# A nanobody against a Bosea beta/gamma crystallin

The site on this beta/gamma crystallin from Bosea posed a problem of mixed chemistry. Positively charged arginines shared the surface with aromatic rings, aliphatic side chains and exposed backbone. A binder had to cover the greasy parts while supplying partners for the polar groups it took away from water.

The target sequence, possibly one domain of the protein, was: MIKAIYALMLLLAGAQLAQAQFVQPRLNVNAGKATPIRSFFNCQTDAIQAVSGTASHGSISTRQVTQYRCGNRTQRAVVADYTRHPGYRGPDEAFIYWGGNAQIRVHLNVQ

The starting nanobody, 113 residues long, was: EVQLVESGGGVVQPGGSLRLSCVASRITSIPLYMAWYRQTPGNQRDWLATIAVGGSASYADSVKGRFTVSRDNAKNTVYLQMNSLRPEDTALYYCRDEELDYWGQGTLVTVSS

Modelled complex:
């Protein structure tokens, strides 16, 4: 069953309260440098998204960029980057929060 | 990892119609924004249309009124209905998961008499 997180988030006005949650495909992470997990943006407004996150065996940091998305060559976005704890290899789980009440769960394979 | 596979391309006469499909597999959530782009040799990929998970769509001016994007979230499929095709619509057509920045391999559309 695939969750319709952004549709649910876009319909939250007057809707039954439920915290939206995505499960992103497993990401392979190479040791030694920060790995971009995902970009967060709003195609409709070009608004900068508030983004934060945690990981069990690493840390989440963010950076503001521009990217070609949704027909906009300068779409403003926030990239969440993952950095493993020193020496860690194996599975990890990250939770990234954005837009005030949305969250995604990311499965990582740290190599 | 996510796989996107386009299909439905082919050869069609000017004024004709085609319907392209993009099937997403190996996904764990419904993609928030799916898009269609096209590319001619030696040029950048040009954006055509974006459709949000809730069905809201936007279009490039060059295709507005002729192309319609739609999606069936139960089948993880996005469609591009192309009507009133012109020779300048000849291109390799790609679907893209805008969030994950993942592209399909493309499907060729040729509009020629």
């Amino acid at each position: 069953m695939i969750k319709a997180i952004y549709a649910l988030m876009l319909l939250l006005a007057g809707a039954q309260l439920a915290q939206a949650q995505f499960v992103q495909p497993r990401l392979n992470v190479n040791a030694g440098k920060a790995t971009p997990i995902r970009s967060f943006f709003n195609c409709q407004t070009d608004a900068i998204q508030a983004v934060s996150g945690t990981a069990s065996h690493g840390s989440i940091s963010t950076r503001q960029v521009t990217q070609y998305r949704c027909g906009n060559r300068t779409q403003r976005a926030v990239v969440a980057d993952y950095t493993r704890h020193p020496g860690y290899r194996g599975p990890d789980e990250a939770f990234i929060y954005w837009g005030g009440n949305a969250q995604i769960r990311v499965h990582l394979n740290v190599q | 990892e996510v796989q996107l596979v386009e299909s439905g391309g082919g050869v069609v006469q000017p004024g004709g119609s085609l319907r392209l499909s993009c099937v997403a597999s190996r996904i764990t959530s419904i993609p928030l924004y799916m898009a269609w782009y096209r590319q001619t040799p030696g040029n950048q990929r040009d954006w055509l249309a974006t459709i949000a998970v809730g069905g809201s769509a936007s279009y490039a001016d060059s295709v507005k009124g002729r192309f319609t994007v739609s999606r069936d979230n139960a089948k993880n499929t996005v469609y591009l209905q192309m009507n009133s095709l012109r020779p300048e619509d000849t291109a390799l057509y790609y679907c893209r998961d805008e969030e994950l920045d993942y592209w399909g391999q493309g499907t060729l559309v040729t509009v020629s008499s």

All structures and binding outcomes here came from computer prediction, not from measurement. Residues are numbered sequentially along each chain, without an antibody numbering scheme, and CDR1, CDR2 and CDR3 are the nanobody's binding loops. In each round, a script made one or more swaps in the baseline, the best design up to that point.

## CDR1 and CDR3 beside the target's arginines

Round 1 made the swaps S29T + E98D, and the design ranked higher, becoming the baseline. In CDR1, Ser29 had rested against target Phe22, whereas Thr29 hydrogen-bonded to target Arg38. In CDR3, the shorter Asp98 kept the contacts of Glu98 with target Arg69 and the backbone of Cys70.

The pose also shifted. The binder's Ile30 and Leu32 reached target Arg38, and Ile30 met target Ile104, while contacts were lost from the binder's Thr28, Tyr33 and Tyr37. The new seating of CDR1 may explain the gain, but neither swap was tested alone.

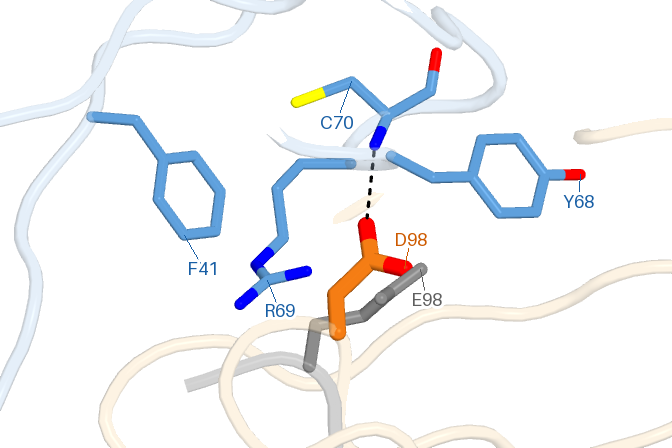
E98D is shown with target Phe41, Tyr68, Arg69 and Cys70, with the old side chain gray, the new one orange and target residues blue. The close-ups each come from a single predicted structure, whose polar contacts are dashed; a bond that most other predictions lack is treated as absent in the text.

## CDR1 on the aromatic patch

Round 2, Y33H + S58G, was predicted to weaken binding sharply, and the model could not place the nanobody reliably. Tyr33 in CDR1 had lain against target Phe40 and Phe41 and hydrogen-bonded to the backbone of Phe41. Ser58 in CDR2 had touched target Cys43 and bonded to the backbone of target Gln44. Histidine is shorter and more polar than tyrosine, and glycine has no hydroxyl, so either swap could have done the damage.

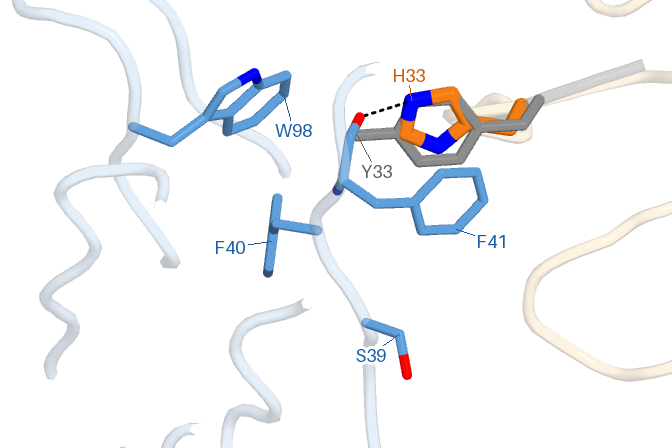
Y33H is shown with target Ser39, Phe40, Phe41 and Trp98.

With I27M + Y33E in round 3, the design ranked far lower and had no dependable pose. Ile27 in CDR1 had only grazed target Pro25, which made the loss of Tyr33 the likelier cause. Glutamate offered a charge where two phenylalanines had met a ring, although the paired swaps left this an inference.

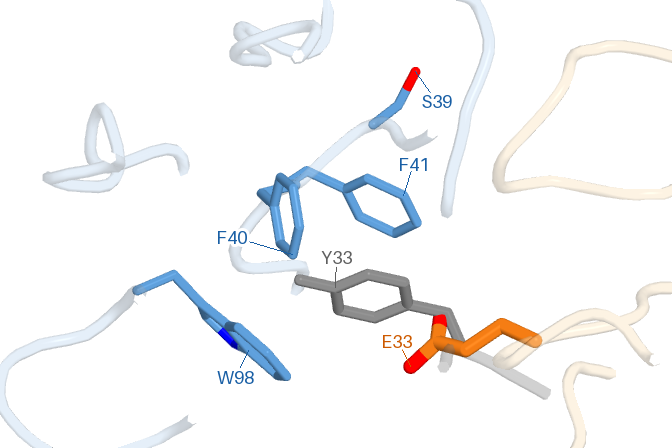
Y33E is shown near target Ser39, Phe40, Phe41 and Trp98.

Round 4 tested L32P alone, and predicted binding weakened greatly, with no clear docking arrangement. Leu32 in CDR1 had nestled among target Arg38, Phe40, Trp98 and Ile104, a largely hydrophobic setting. Proline probably could not reach as far into it, and its ring may also have distorted the loop.

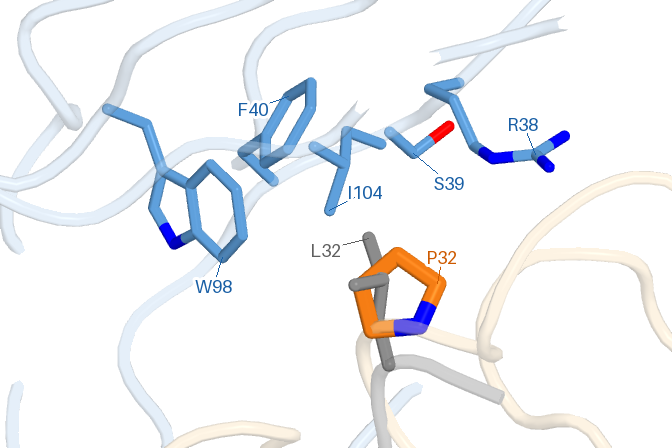
L32P is shown among target Arg38, Ser39, Phe40, Trp98 and Ile104.

## Polar contacts across the three loops

In round 5, T29I + S58M ranked far below the baseline, leaving the pose uncertain. The binder's Thr29 had hydrogen-bonded to target Arg38, and its Ser58 to the backbone of target Gln44. Both swaps replaced a small hydroxyl-bearing side chain with a larger nonpolar one. Lost bonds or added bulk at either position could have been responsible.

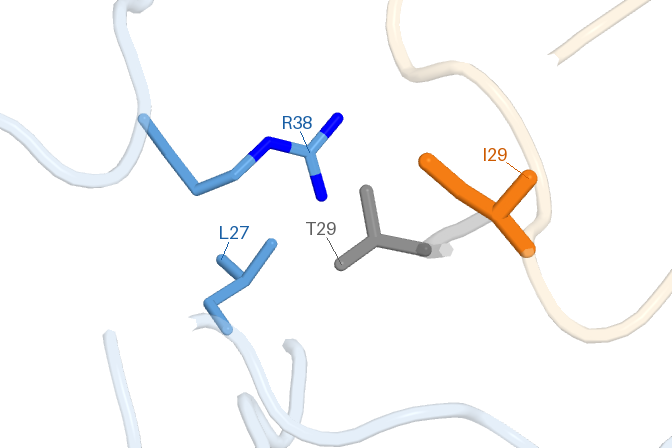
T29I, laid onto the earlier pose, is shown with target Leu27 and Arg38.

Round 6 brought I27E + E99V, a large predicted weakening of binding, and no settled complex. The binder's Ile27 was peripheral, but Glu99 in CDR3 had formed a salt bridge with target Arg38 and a hydrogen bond to the backbone of Ser39. Its own backbone had bonded to target Arg69. Valine could provide neither side-chain bond, making it the more plausible culprit.

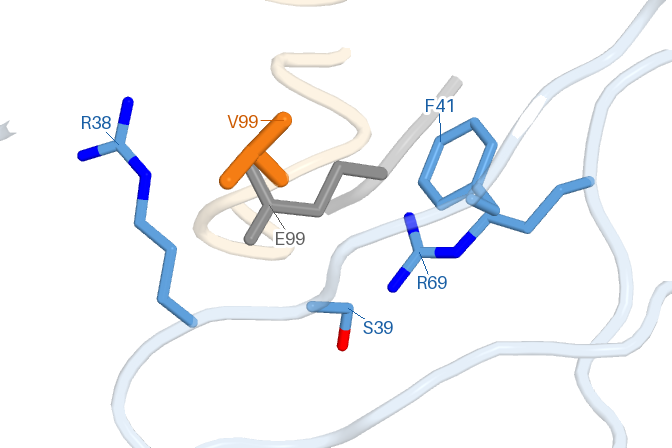
E99V is shown with target Arg38, Ser39, Phe41 and Arg69.

The round 7 design, S56G + D98T, also ranked much lower and could not be docked with confidence. Ser56 in CDR2 had merely brushed target Gln44, while the binder's Asp98 had sat against target Arg69 and bonded to the backbone of Cys70. Threonine can form hydrogen bonds, but it is neutral and branches close to the backbone, so it may have been a poor substitute.

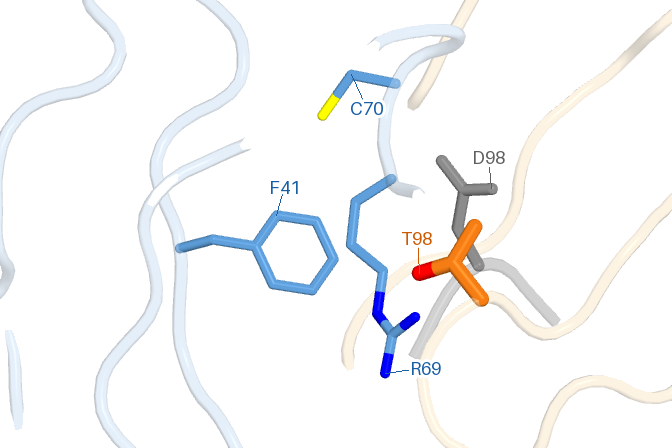
D98T, laid onto the earlier pose, is shown with target Phe41, Arg69 and Cys70.

Round 8 combined V53H + S56N + R96E and was predicted to weaken binding severely, with no trustworthy pose. Val53 in CDR2 had given target Trp98 a nonpolar partner, whereas the binder's Ser56 had contributed little. Arg96 in CDR3 had leaned on target Tyr68 and bonded to its backbone, despite lying near the positive target Arg69. Glutamate might have eased that repulsion, but it could not donate the hydrogen bond. The three effects could not be separated.

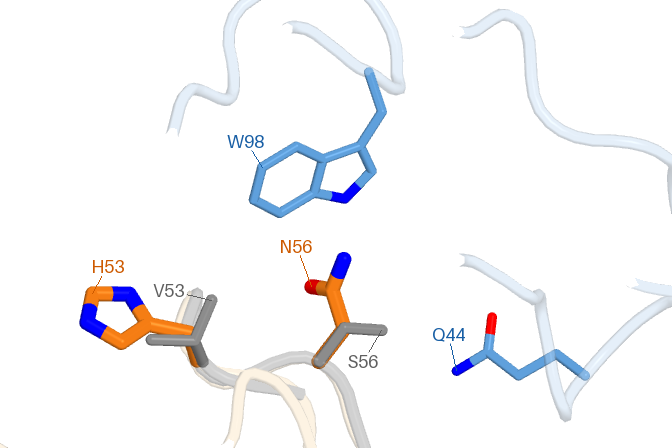
V53H and S56N, laid onto the earlier pose, are shown with target Gln44 and Trp98.

## The rim and the neighborhood of the target's cysteines

Round 9 tested L100R, which ranked higher and was carried forward. Leu100 in CDR3 had made no consistent contact with the target, and Arg100 came near target Arg38, another positive charge. The contacts did not explain the gain, since that pairing would ordinarily be repulsive.

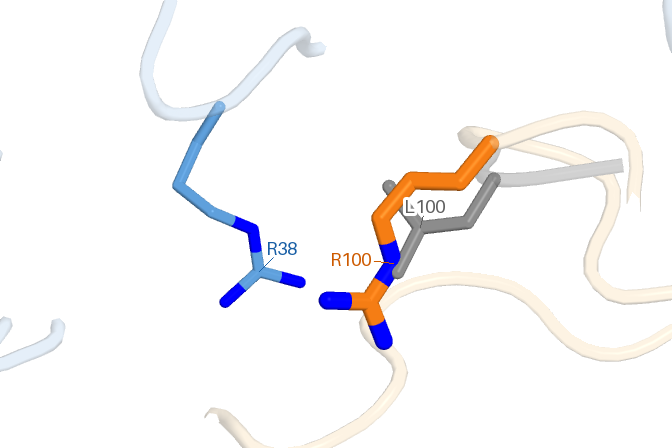
L100R is shown with target Arg38.

In round 10, I30F + S58T ranked lower, and the baseline stayed. Ile30 in CDR1 had touched target Ile104 and bonded through its backbone to target Arg38. Phe30 gave up both for contact with target Phe22. Meanwhile the binder's Thr58 sat more firmly against target Cys43 and Gln44 than Ser58 did in this baseline. The new contacts apparently did not make up for the disturbed seating of CDR1.

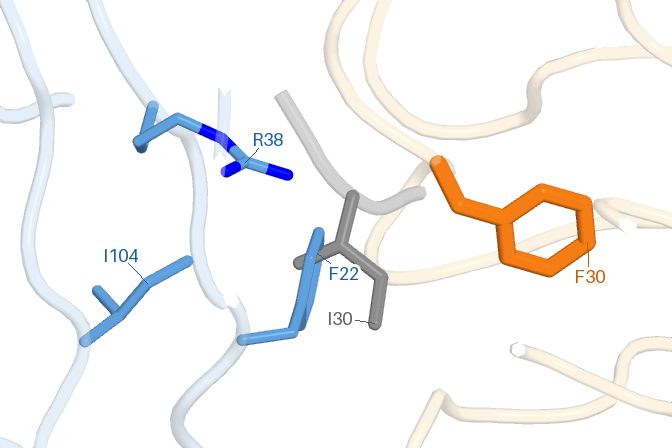
I30F is shown with target Phe22, Arg38 and Ile104.

T50M, the only swap in round 11, was predicted to weaken binding greatly, and no reliable pose emerged. Thr50 in CDR2 had fitted against target Cys43. Methionine's hydrophobicity might suit a cysteine, but its longer side chain probably needed more room than was available.

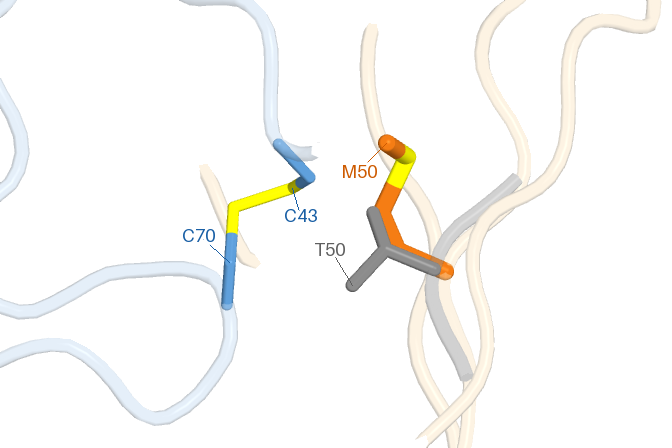
T50M is shown with target Cys43 and Cys70.

Round 12, P31K + R96E, ranked far lower, with the nanobody's placement unresolved. Pro31 in CDR1 had only skimmed target Arg38, but lysine removed a backbone constraint and added a positive charge nearby. The binder's Arg96 had again been touching and hydrogen-bonding to target Tyr68. Both designs carrying Glu96 fared badly, which suggested, without isolating it, a role for the arginine.

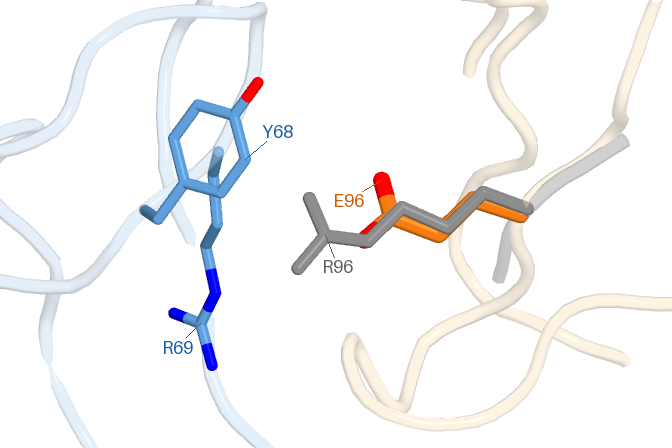
R96E, laid onto the earlier pose, is shown with target Tyr68 and Arg69.

Round 13 tried D98Q alone, and predicted binding fell steeply, without a convincing complex. The binder's Asp98 had engaged target Arg69 and the backbone of Cys70. The comparison was instructive because glutamate, nearly the same shape as glutamine, had made those contacts in the starting design. Length alone was therefore an unlikely explanation. The position seemed to need a carboxylate, a strong hydrogen-bond acceptor suited to these positively charged surroundings.

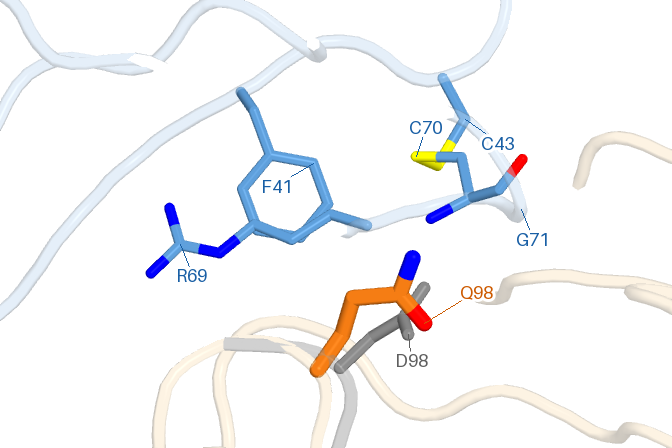
D98Q, laid onto the earlier pose, is shown with target Phe41, Cys43, Arg69, Cys70 and Gly71.

## The front of CDR1 and the central contacts

Round 14 introduced T29E + M34L + G54I, which was predicted to strengthen binding and became the baseline. The binder's position 29 exchanged its bond to target Arg38 for a hydrogen bond and close contact with target Gln24. Residue 34 in CDR1 stayed clear of the target, and Ile54 in CDR2 gained only light contact with target Phe22 and Ala102.

Elsewhere, the binder's Ile30 met target Phe22 and its Ser58 regained the bond to target Gln44. Its Thr28 eased away from target Pro25, and its Asp98 lost the backbone bond to target Arg69. No single swap could be credited, but the Thr29 bond to target Arg38 was evidently dispensable.

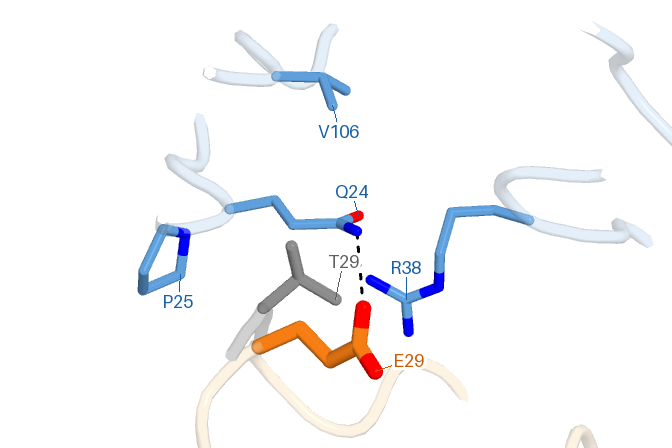
T29E is shown with target Gln24, Pro25, Arg38 and Val106.

In round 15, D98M ranked far lower and left the pose in doubt. In this baseline, the binder's Asp98 touched target Phe41 and still bonded to the backbone of Cys70. Methionine could offer the ring a greasy surface but was a poor hydrogen-bond acceptor, which again pointed to the carboxylate.

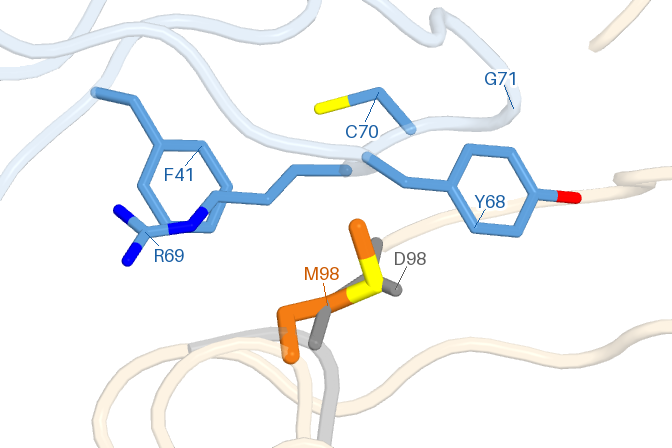
D98M, laid onto the earlier pose, is shown with target Phe41, Tyr68, Arg69, Cys70 and Gly71.

Round 16 tested L32D, and the predicted weakening of binding was large. The binder's Leu32 had lain against target Arg38, Phe40 and Trp98. The nanobody now adopted a different pose, in which Asp32 formed salt bridges with target Arg38 and Arg69 but left the aromatic rings. Together with the proline result, this suggested that filling the hydrophobic patch mattered more here than pairing charges.

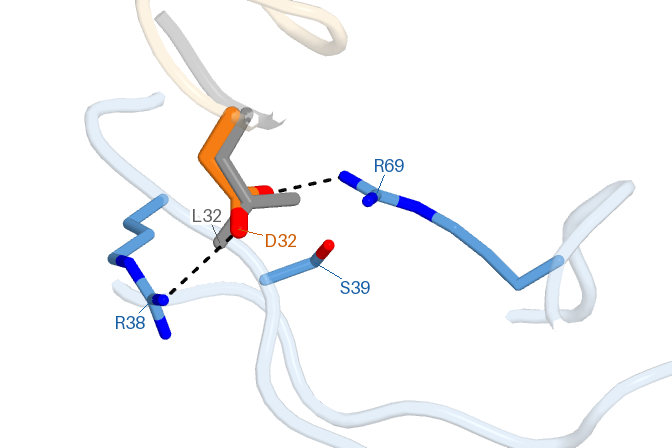
L32D is shown with target Arg38, Ser39 and Arg69, with the old binder laid onto the new pose.

E29Y + D98V, in round 17, ranked much lower and also docked differently. The binder's position 29 left target Gln24, and Tyr29 settled on target Phe40, Trp98 and Ile104, the patch Leu32 had used. The binder's Val98 lay against target Phe22, without the bond to Cys70. Losing the carboxylate may have been enough, as in the earlier single swaps, though tyrosine could have helped redirect the loop.

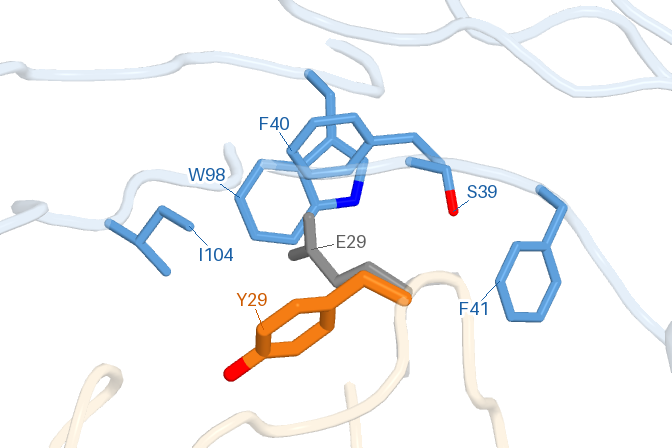
E29Y is shown with target Ser39, Phe40, Phe41, Trp98 and Ile104, with the old binder laid onto the new pose.

Round 18 paired T28Y + E29G, which ranked higher and replaced the baseline. Thr28 in CDR1 had scarcely reached target Gln24 and Pro25. Tyr28 spread across target Pro25, Arg26, Leu27 and Val106 and hydrogen-bonded to the backbone of His107. The binder's Gly29 gave up the bond to target Gln24 and only brushed target Arg38. Tyrosine's broad ring and polar tip offered a plausible explanation, although glycine may have supplied the flexibility to position them.

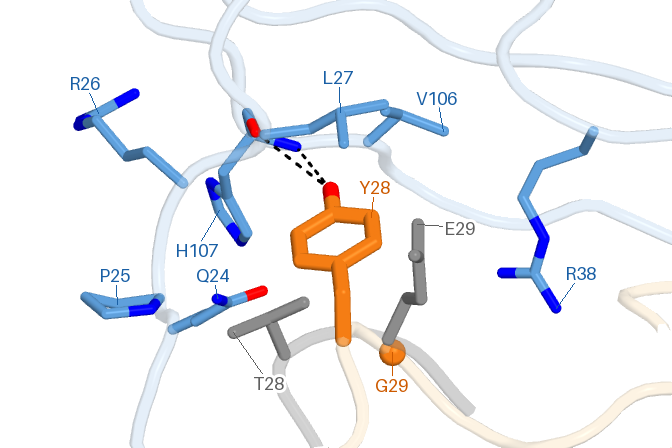
T28Y and E29G are shown with target Gln24, Pro25, Arg26, Leu27, Arg38, Val106 and His107, with the old binder laid onto the new pose.

In round 19, T50Y + E99V was predicted to weaken binding sharply, and no pose could be trusted. The binder's Thr50 had still adjoined target Cys43, and its Glu99 had still bonded to target Arg38, Ser39 and Arg69. Tyrosine probably crowded the spot where methionine had also fared badly, while valine removed the salt bridge. Either might have sufficed.

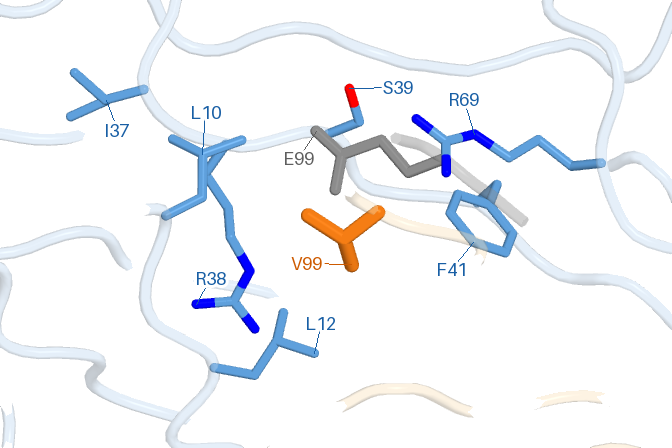
E99V is shown with target Leu10, Leu12, Ile37, Arg38, Ser39, Phe41 and Arg69.

## The whole interface

The best design was that of round 18, which ranked far higher than the start and had a confidently predicted interface. It carried T28Y + S29G + M34L + G54I + E98D + L100R relative to the starting nanobody.

Its sequence was: EVQLVESGGGVVQPGGSLRLSCVASRIYGIPLYLAWYRQTPGNQRDWLATIAVIGSASYADSVKGRFTVSRDNAKNTVYLQMNSLRPEDTALYYCRDDERDYWGQGTLVTVSS

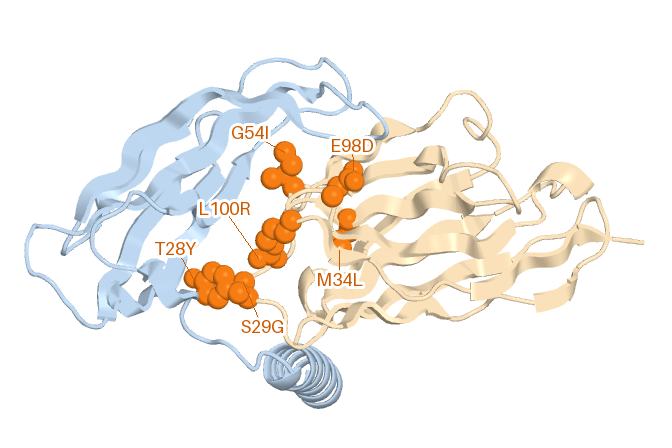
The final complex is shown with the target pale blue, the binder pale orange and side chains that differ from the start as orange spheres.

## What the target wants from a binder

The predictions favored hydrophobic and aromatic side chains in CDR1: Leu32 against target Phe40, Trp98 and Ile104, Tyr33 against target Phe40 and Phe41, and Tyr28 reaching target Pro25, Leu27 and Val106. The binder's Ile30 contributed a backbone bond to target Arg38, while position 29 accepted residues as different as threonine, glutamate and glycine.

In CDR3, they favored Asp98 at the backbone of target Cys70, Glu99 paired with target Arg38, and Arg96 against target Tyr68. Arg100 helped for reasons the contacts left unclear. In CDR2, a compact Thr50 suited target Cys43, and Val53 covered target Trp98. The framework residues Tyr37, Gln44 and Trp47, never varied, held the target loop from Tyr68 to Arg73.

The firmest warnings came from single swaps, which argued against proline or aspartate at binder position 32, a long side chain at 50, and a neutral one at 98. Combined swaps also cautioned against replacing the binder's Ile30, Tyr33, Arg96 or Glu99. Despite the target's arginines, the predictions favored negative charge only at particular positions, with the aromatic patch kept under nonpolar cover.